Side-chain substitutions in a minibinder against a winged helix-turn-helix regulator

The target was a winged helix-turn-helix transcriptional regulator from Haloarculaceae.

Target sequence: MSDRATLSETDFSAEQIGDVSCEQIRSEGPTILELFEVLSRSRGLEVLAQFADEAGPWRFKELETQLSIPPNTLTRRLQELEEFGLLTREVRETVPPYVQYTATEGASELQPVLQYLYRWSMRKHGRSTDSTADKVNGNNEIEEQ

Starting minibinder: SKREEALKALKEAIEEIKEIAKNAKGEDKKIFNKMHDILVEALKEYEEDFKNNPDDDDYVFYIYLFLAFFHLLLKLFS

Structure prediction before any mutation:
């Protein structure tokens, strides 16, 4: 473990993530690994990203329409994100009743980290972007128009 | 295709963490083995999702975002 100290410099170092100490991250390692697992599920990051500009509340049907995700998949991703603490779920007692979701403060704090990772990924796997206005996660024409 | 490239990147990450875990010791080896298992399961889920949604490439970006998170964790745990 001690022989790899010399290979850590990139354009997107830990300092670009707001200088959260590496010791804080290491001391919370089990929690970070649980987050990694939750976000590893297919469509999980896509669902979380829907809450980036507006924390909610979002109705299930609205999320389904915006994301074009099969309803069983969407249900499971929302449950996993809620169980981890990134969303809260509320049942509205209307006729008929419906469910809506709101991002927690923790999820809102995670979004800038995800955006830094997005920019880093685009430099390594895509072209350098000219910061096209109104685009957060690439060319999603349904959401941008 | 963009899907094939993203799946290839995920398979390459699996090979990367497998080699790192092989050379690791103690608690670090446990962490890296867990990350390996998470990536293997993620690959299976994305392969199944692509089969069920053959014309939808909009979420390929999120695979790369997830892989960026993986590489950040490697730096932090190393």
């Amino acid at each position: 473990m001690s022989d790899r100290a010399t290979l850590s410099e990139t354009d997107f170092s830990a300092e670009q993530i707001g200088d959260v100490s590496c010791e804080q991250i290491r001391s919370e390692g089990p929690t970070i690994l649980e987050l990694f697992e939750v976000l590893s599920r297919s469509r999980g990051l896509e669902v979380l990203a829907q809450f980036a500009d507006e924390a909610g509340p979002w109705r299930f049907k609205e999320l389904e329409t915006q994301l074009s995700i099969p309803p069983n998949t969407l249900t499971r991703r929302l449950q996993e994100l809620e169980e981890f603490g990134l969303l809260t779920r509320e049942v509205r007692e209307t006729v008929p009743p419906y469910v809506q979701y709101t991002a927690t403060e923790g999820a809102s704090e995670l979004q800038p980290v995800l955006q830094y990772l997005y920019r880093w990924s685009m430099r390594k796997h895509g072209r350098s972007t000219d910061s096209t206005a109104d685009k957060v996660n690439g060319n999603n024409e349904i959401e941008e128009q | 295709s963009k899907r094939e490239e993203a799946l290839k990147a995920l398979k390459e990450a699996i090979e990367e963490i497998k080699e790192i875990a092989k050379n690791a010791k103690g608690e670090d080896k446990k962490i890296f083995n867990k990350m390996h298992d998470i990536l293997v399961e993620a690959l299976k889920e994305y392969e199944e999702d692509f089969k069920n949604n053959p014309d939808d490439d909009d979420y390929v970006f999120y695979i790369y975002l997830f892989l960026a998170f993986f590489h950040l964790l490697l730096k932090l745990f190393s």

All structures and outcomes described here were computed, not measured, and remain plausible but untested predictions.

The first round introduced L65Y and F77N, and this form was predicted to perform on a par with the starting design. In the binder's third helix, Tyr65 kept the contacts of leucine with target Leu45, Leu117 and Tyr118 and added a hydrogen bond to the backbone of Leu114. Binder Asn77 lost the phenylalanine's contact with target Gly29, the pose shifted, and binder Asp49 lost its salt bridge to target Arg43. Gains and losses may have cancelled. The starting design remained the template, the best design so far and the basis for the next round.

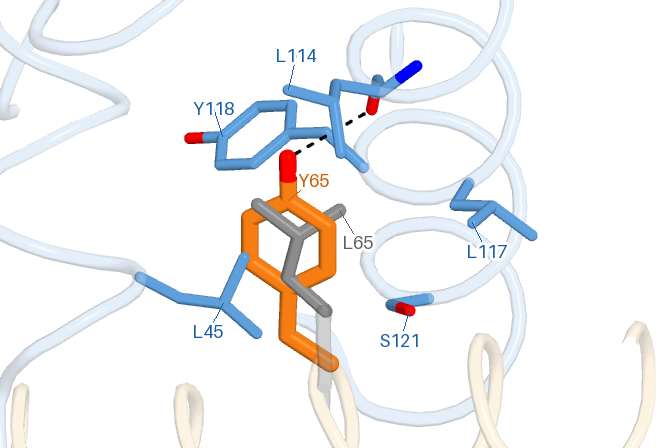
L65Y beside target Leu45, Leu114, Leu117 and Tyr118, with the old side chain gray, the new one orange and target residues blue. Here and below, any dashes link polar atoms that lie close in one sampled model; the text follows the consensus of the predictions, so the two can differ.

After I31M and F66W in round two, modelled binding moved neither up nor down. Binder Trp66 lay against target Phe36, Leu39 and Ser40, as phenylalanine had, and also reached Leu45 and hydrogen-bonded to the Phe36 backbone. Binder Met31, however, only grazed target Leu33, where isoleucine had rested, and binder Asp49 again lost its salt bridge. The site appeared to accept a larger ring, but neither substitution was kept.

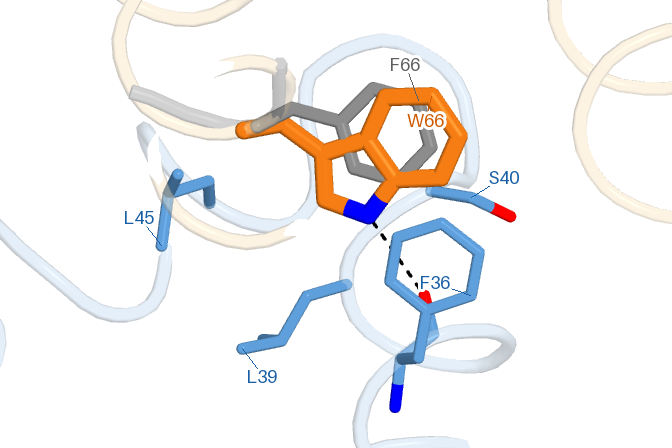
F66W with target Phe36, Leu39, Ser40 and Leu45.

Round three, K25G with A68I, seemed to hurt predicted binding and was discarded. Binder Ala68 had fitted against target Leu117 and Trp120, whereas isoleucine met Ser121 instead, and nearby binder Tyr64 parted from target His125. The salt bridges of binder Lys34 and Asp49 also disappeared. The branched side chain was probably too bulky, although glycine might have loosened the loop at position 25, which made no lasting target contact in either form.

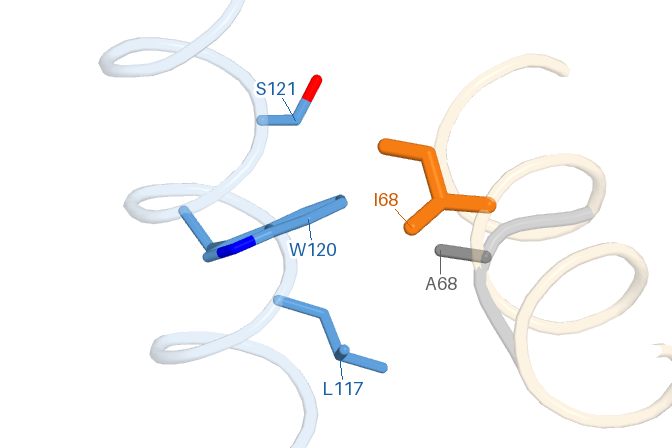
A68I with target Leu117, Trp120 and Ser121.

In round four, F66H and F77I greatly weakened the computed affinity and were dropped. Binder His66 hydrogen-bonded to the backbone of target Leu39 and Ser40, while Ile77 found no stable partner. The pose shifted, separating binder Met35 from target Phe36 and breaking the salt bridge from binder Glu45 to target Arg41. A polar ring may be costly to bury in this largely hydrophobic site, but its effect was not isolated.

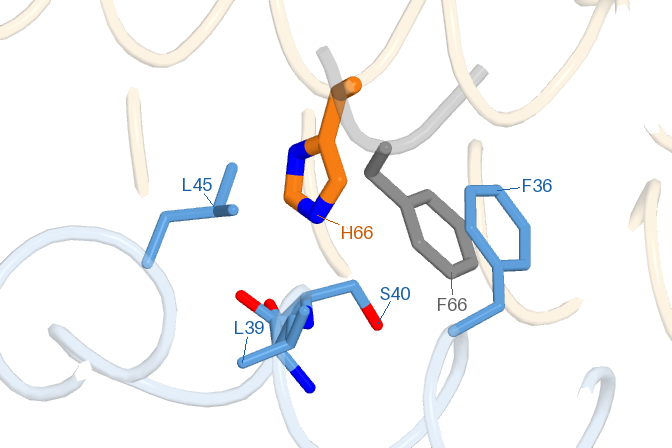
F66H with target Phe36, Leu39, Ser40 and Leu45.

The E45Y and H71M variant of round five was expected to lose much of the template's affinity and was set aside. Binder Glu45 had paired with target Arg41 and hydrogen-bonded to the backbone of target Ser42, while binder His71 had leaned on target Trp120. The variant could not be placed reliably, so its contacts were unknown. Removing a negative charge beside an arginine was one plausible cause.

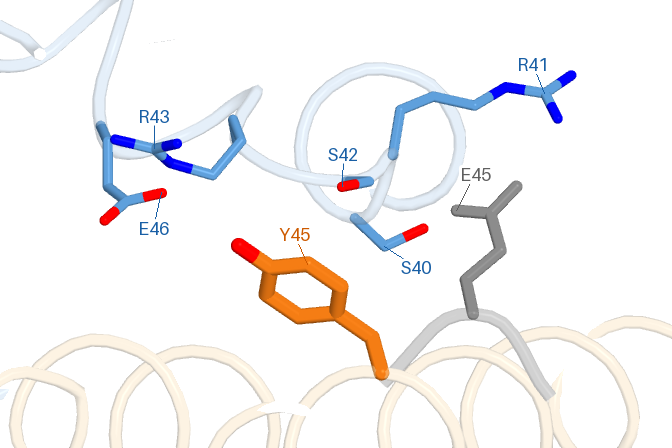
E45Y with target Ser40, Arg41, Ser42 and Arg43.

Round six evaluated Y59L and F70Y, and the resulting binder was predicted to be about as tight as the template, which stayed in place. Binder Leu59 still touched target Arg43, and binder Tyr70 still touched target Phe36. Binder Leu39 lost contact with target Phe36, and binder Phe66 with target Leu39, at no evident net cost. Both new side chains apparently offered enough nonpolar surface.

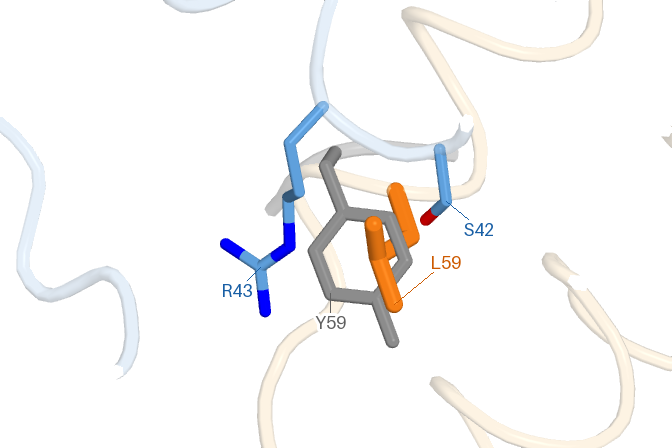
Y59L with target Ser42 and Arg43, the old binder superimposed on the new pose.

In round seven, the form carrying D49W and N53S was predicted to perform far worse than the template and was rejected. Binder Asp49 had made a hydrogen bond to target Ser42 and a salt bridge to Arg43. Tryptophan exchanged these for plain contact with target Arg43 and Pro70, the pose moved, and binder Asp56 lost its own bridge to that arginine. Binder Asn53 had only brushed the target and serine made no stable contact, so suspicion fell mainly on position 49.

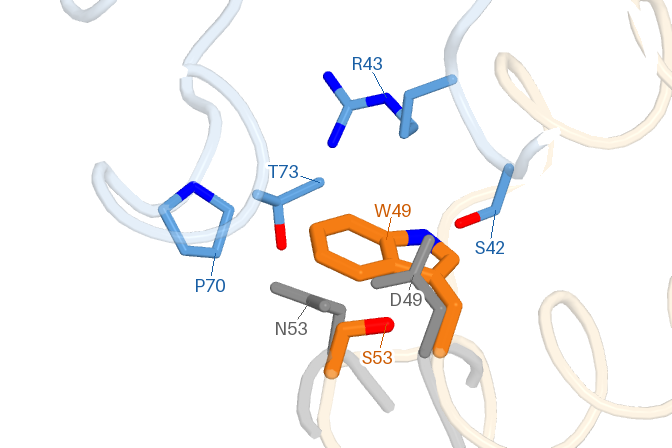
D49W and N53S with target Ser42, Arg43, Pro70 and Thr73.

Modelled binding after I31R and F66W, in round eight, stayed about level, and the template was unchanged. Binder Trp66 again reached target Leu45 and bonded to the Phe36 backbone, while binder Arg31 scarcely met target Leu33. Since methionine and arginine gave the same result alongside Trp66, position 31 seemed tolerant of quite different chemistry.

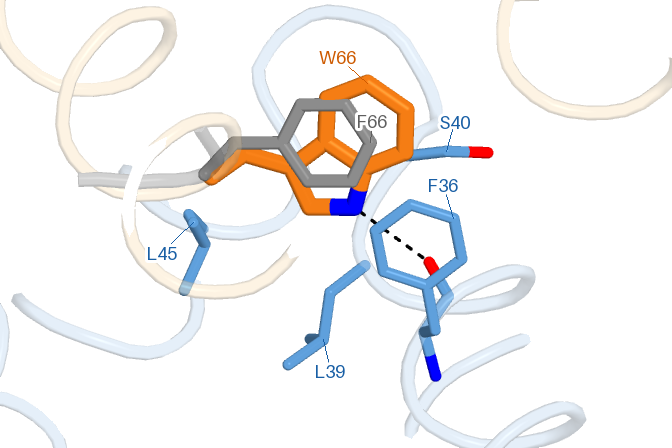
F66W beside target Phe36, Leu39, Ser40 and Leu45.

Round nine, K34R with F61E, appeared to help predicted binding. Binder Arg34 preserved the lysine's contact with target Leu33 and its salt bridge to Glu37. Binder Glu61 stayed against target Tyr118, as phenylalanine had, and added a hydrogen bond, a natural pairing for a carboxylate and a phenolic hydroxyl. Binder Asp49 also settled against target Arg43. The new bond was a plausible source of the gain, although neither substitution was tested alone. Both were carried forward into the new template.

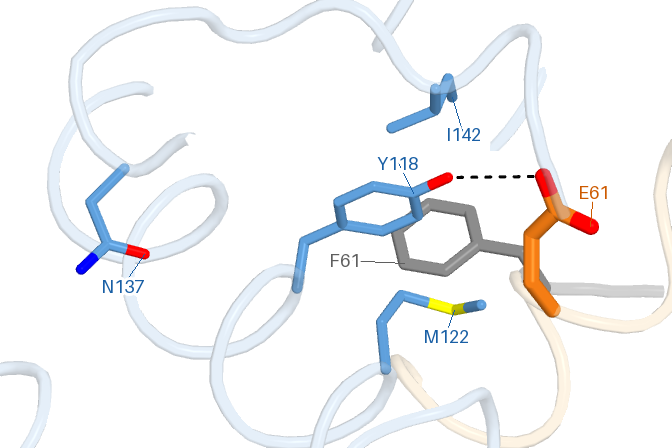
F61E with target Tyr118, Met122, Asn137 and Ile142.

In round ten, E61Q and L73R sharply reduced the computed affinity and were not kept. No dependable pose emerged to explain the loss. Binder Leu73 had sat against target Ile32 and Phe36, a hydrophobic patch likely to be hostile to arginine. Glutamine at binder position 61 could in principle still hydrogen-bond to target Tyr118, but the missing charge may also have mattered.

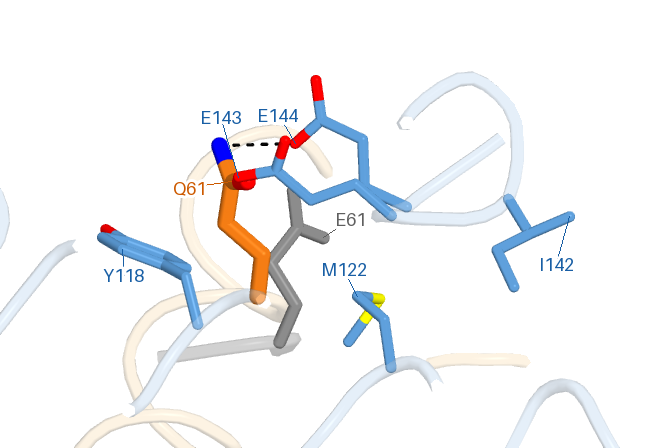
E61Q with target Tyr118, Met122, Ile142, Glu143 and Glu144.

The F66Y and L76F variant of round eleven was expected to keep roughly the affinity of the template, and did not replace it. Like tryptophan, binder Tyr66 added contact with target Leu45 and a hydrogen bond to the Phe36 backbone. Binder Phe76 stayed on target Ile25, traded Ile17 for Cys22, and hydrogen-bonded through its own backbone to target Arg26. These added interactions brought no clear advantage, and the contacts did not show why.

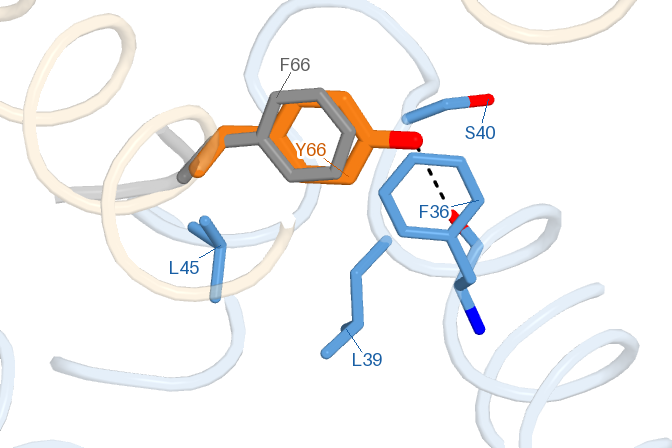
F66Y with target Phe36, Leu39, Ser40 and Leu45.

Round twelve tested L39F and Y59H, giving a binder predicted to be far looser than the template, and both were discarded. Binder Leu39 had contacted target Phe36, and binder Tyr59 had lain along target Arg43. The new arrangement was too uncertain to interpret. Phenylalanine may have crowded the hydrophobic patch, or histidine may have suited the arginine less well than tyrosine or leucine did.

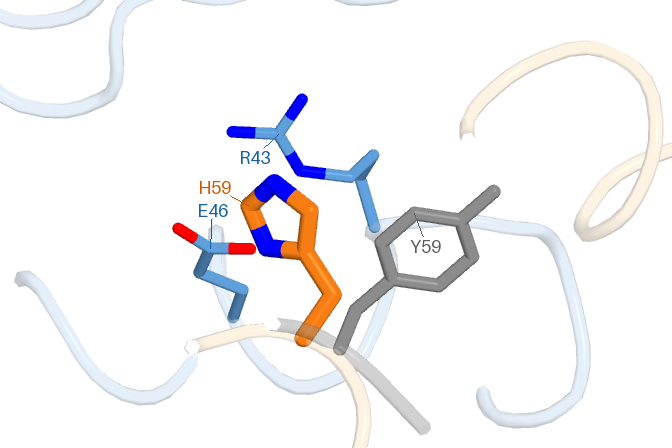
Y59H with target Arg43 and Glu46.

In round thirteen, the I31W and R34Y form performed on a par with the template in the model and was not adopted. Binder Trp31 extended beyond target Leu33 to Arg26 and Gly29, while binder Tyr34 replaced the salt bridge to target Glu37 with a hydrogen bond. Elsewhere, binder Asp56 lost its bridge to target Arg43. Broader contact may have been offset by weaker charge pairing.

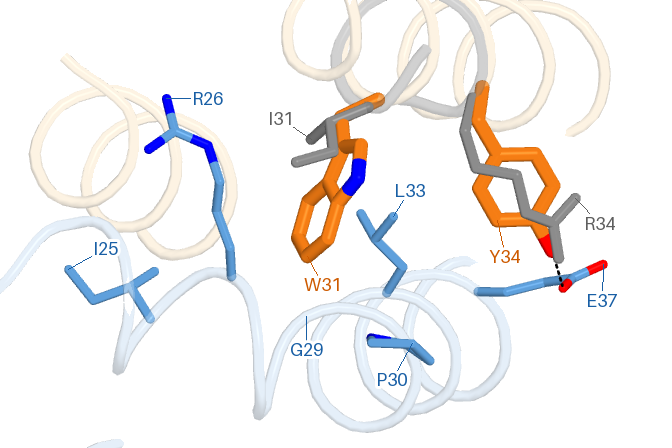
I31W and R34Y with target Arg26, Gly29, Leu33 and Glu37.

After D49Y and F70V in round fourteen, modelled binding moved steeply downward, and the template was retained. No trustworthy pose was obtained. An aromatic ring had again displaced the binder aspartate that engaged target Ser42 and Arg43, echoing round seven. Valine also removed a ring facing target Phe36, which the tolerated Tyr70 had preserved, so either substitution could have been responsible.

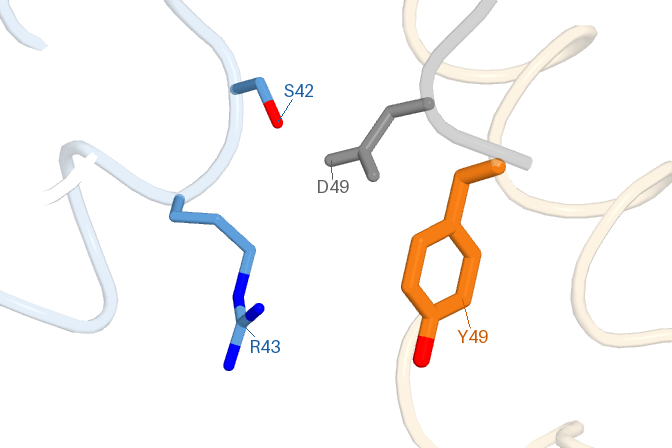
D49Y with target Ser42 and Arg43.

Round fifteen, E45Y with Y64F, seemed to hurt predicted binding badly and was rejected. Binder Tyr45 still lay against target Arg41, but without the salt bridge or the hydrogen bond to the backbone of target Ser42. Binder Phe64 kept its contact with target His125 and added Gly126. E45Y had now accompanied a large loss with two different partners, which strengthened the inference that the glutamate's polar interactions mattered.

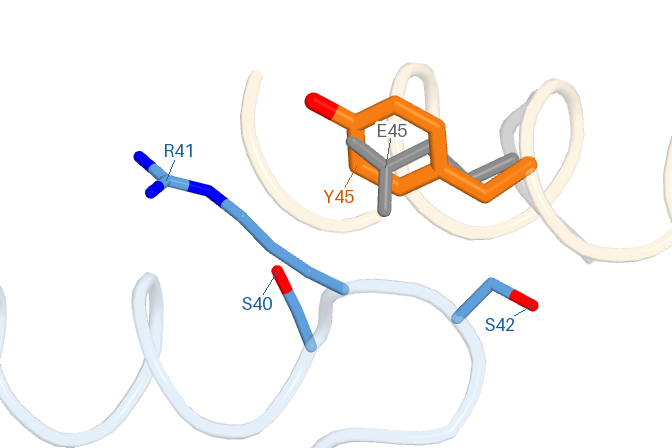
E45Y with target Ser40, Arg41 and Ser42.

In round sixteen, A42S and L65V improved the computed affinity, and both entered the template. Binder Ser42 kept the alanine's contact with target Ser40 and added a hydrogen bond to its backbone, with little extra bulk. Binder Val65, though smaller than leucine, still reached target Leu45, Leu117 and Tyr118, and binder Tyr59 gained contact with target Glu46. The hydroxyl, an easier fit at position 65, or both could have produced the gain.

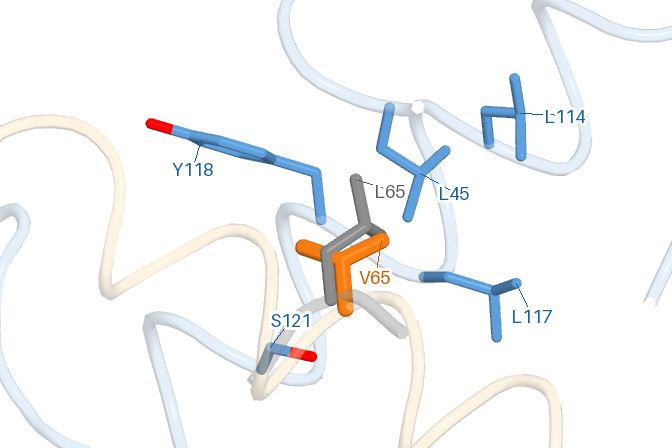
L65V with target Leu45, Leu114, Leu117 and Tyr118.

The best design overall carried K34R, A42S, F61E and L65V: SKREEALKALKEAIEEIKEIAKNAKGEDKKIFNRMHDILVESLKEYEEDFKNNPDDDDYVEYIYVFLAFFHLLLKLFS

It was predicted to bind better than the starting design, and its interface was modelled with confidence. Binder Tyr46 now hydrogen-bonded to the backbone of target Arg43. Binder Asp49 kept its hydrogen bond to target Ser42, but the salt bridges to Arg43 were absent, suggesting that they were dispensable. Binder Lys2 lay near target Arg127, a possible source of repulsion.

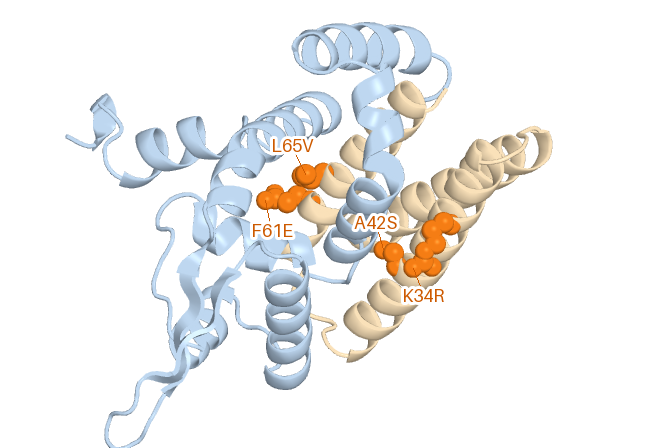
The final complex, with the target pale blue, the binder pale orange and side chains that differ from the start as orange spheres.

Taken together, the predictions favored a hydrophobic center with polar contacts around it. Binder Met35, Ile38, Leu39, Phe66, Phe69, Phe70 and Leu73 surrounded target Phe36, while Val65 and a small Ala68 covered target Leu117. Binder position 66 accepted phenylalanine, tyrosine or tryptophan, position 70 phenylalanine or tyrosine, and position 59 tyrosine or leucine, and position 31 was permissive. The favored polar residues were Glu45 facing target Arg41, Asp49 facing target Ser42, Glu61 facing target Tyr118, Arg34 facing target Glu37, and a serine at binder position 42 facing the backbone of target Ser40. The predictions argued most consistently against aromatic replacements for binder Glu45 and Asp49. With less certainty, because each appeared in only one pair, they also disfavored histidine at binder position 59 or 66, added bulk at 39 or 68, valine at 70 and arginine at 73.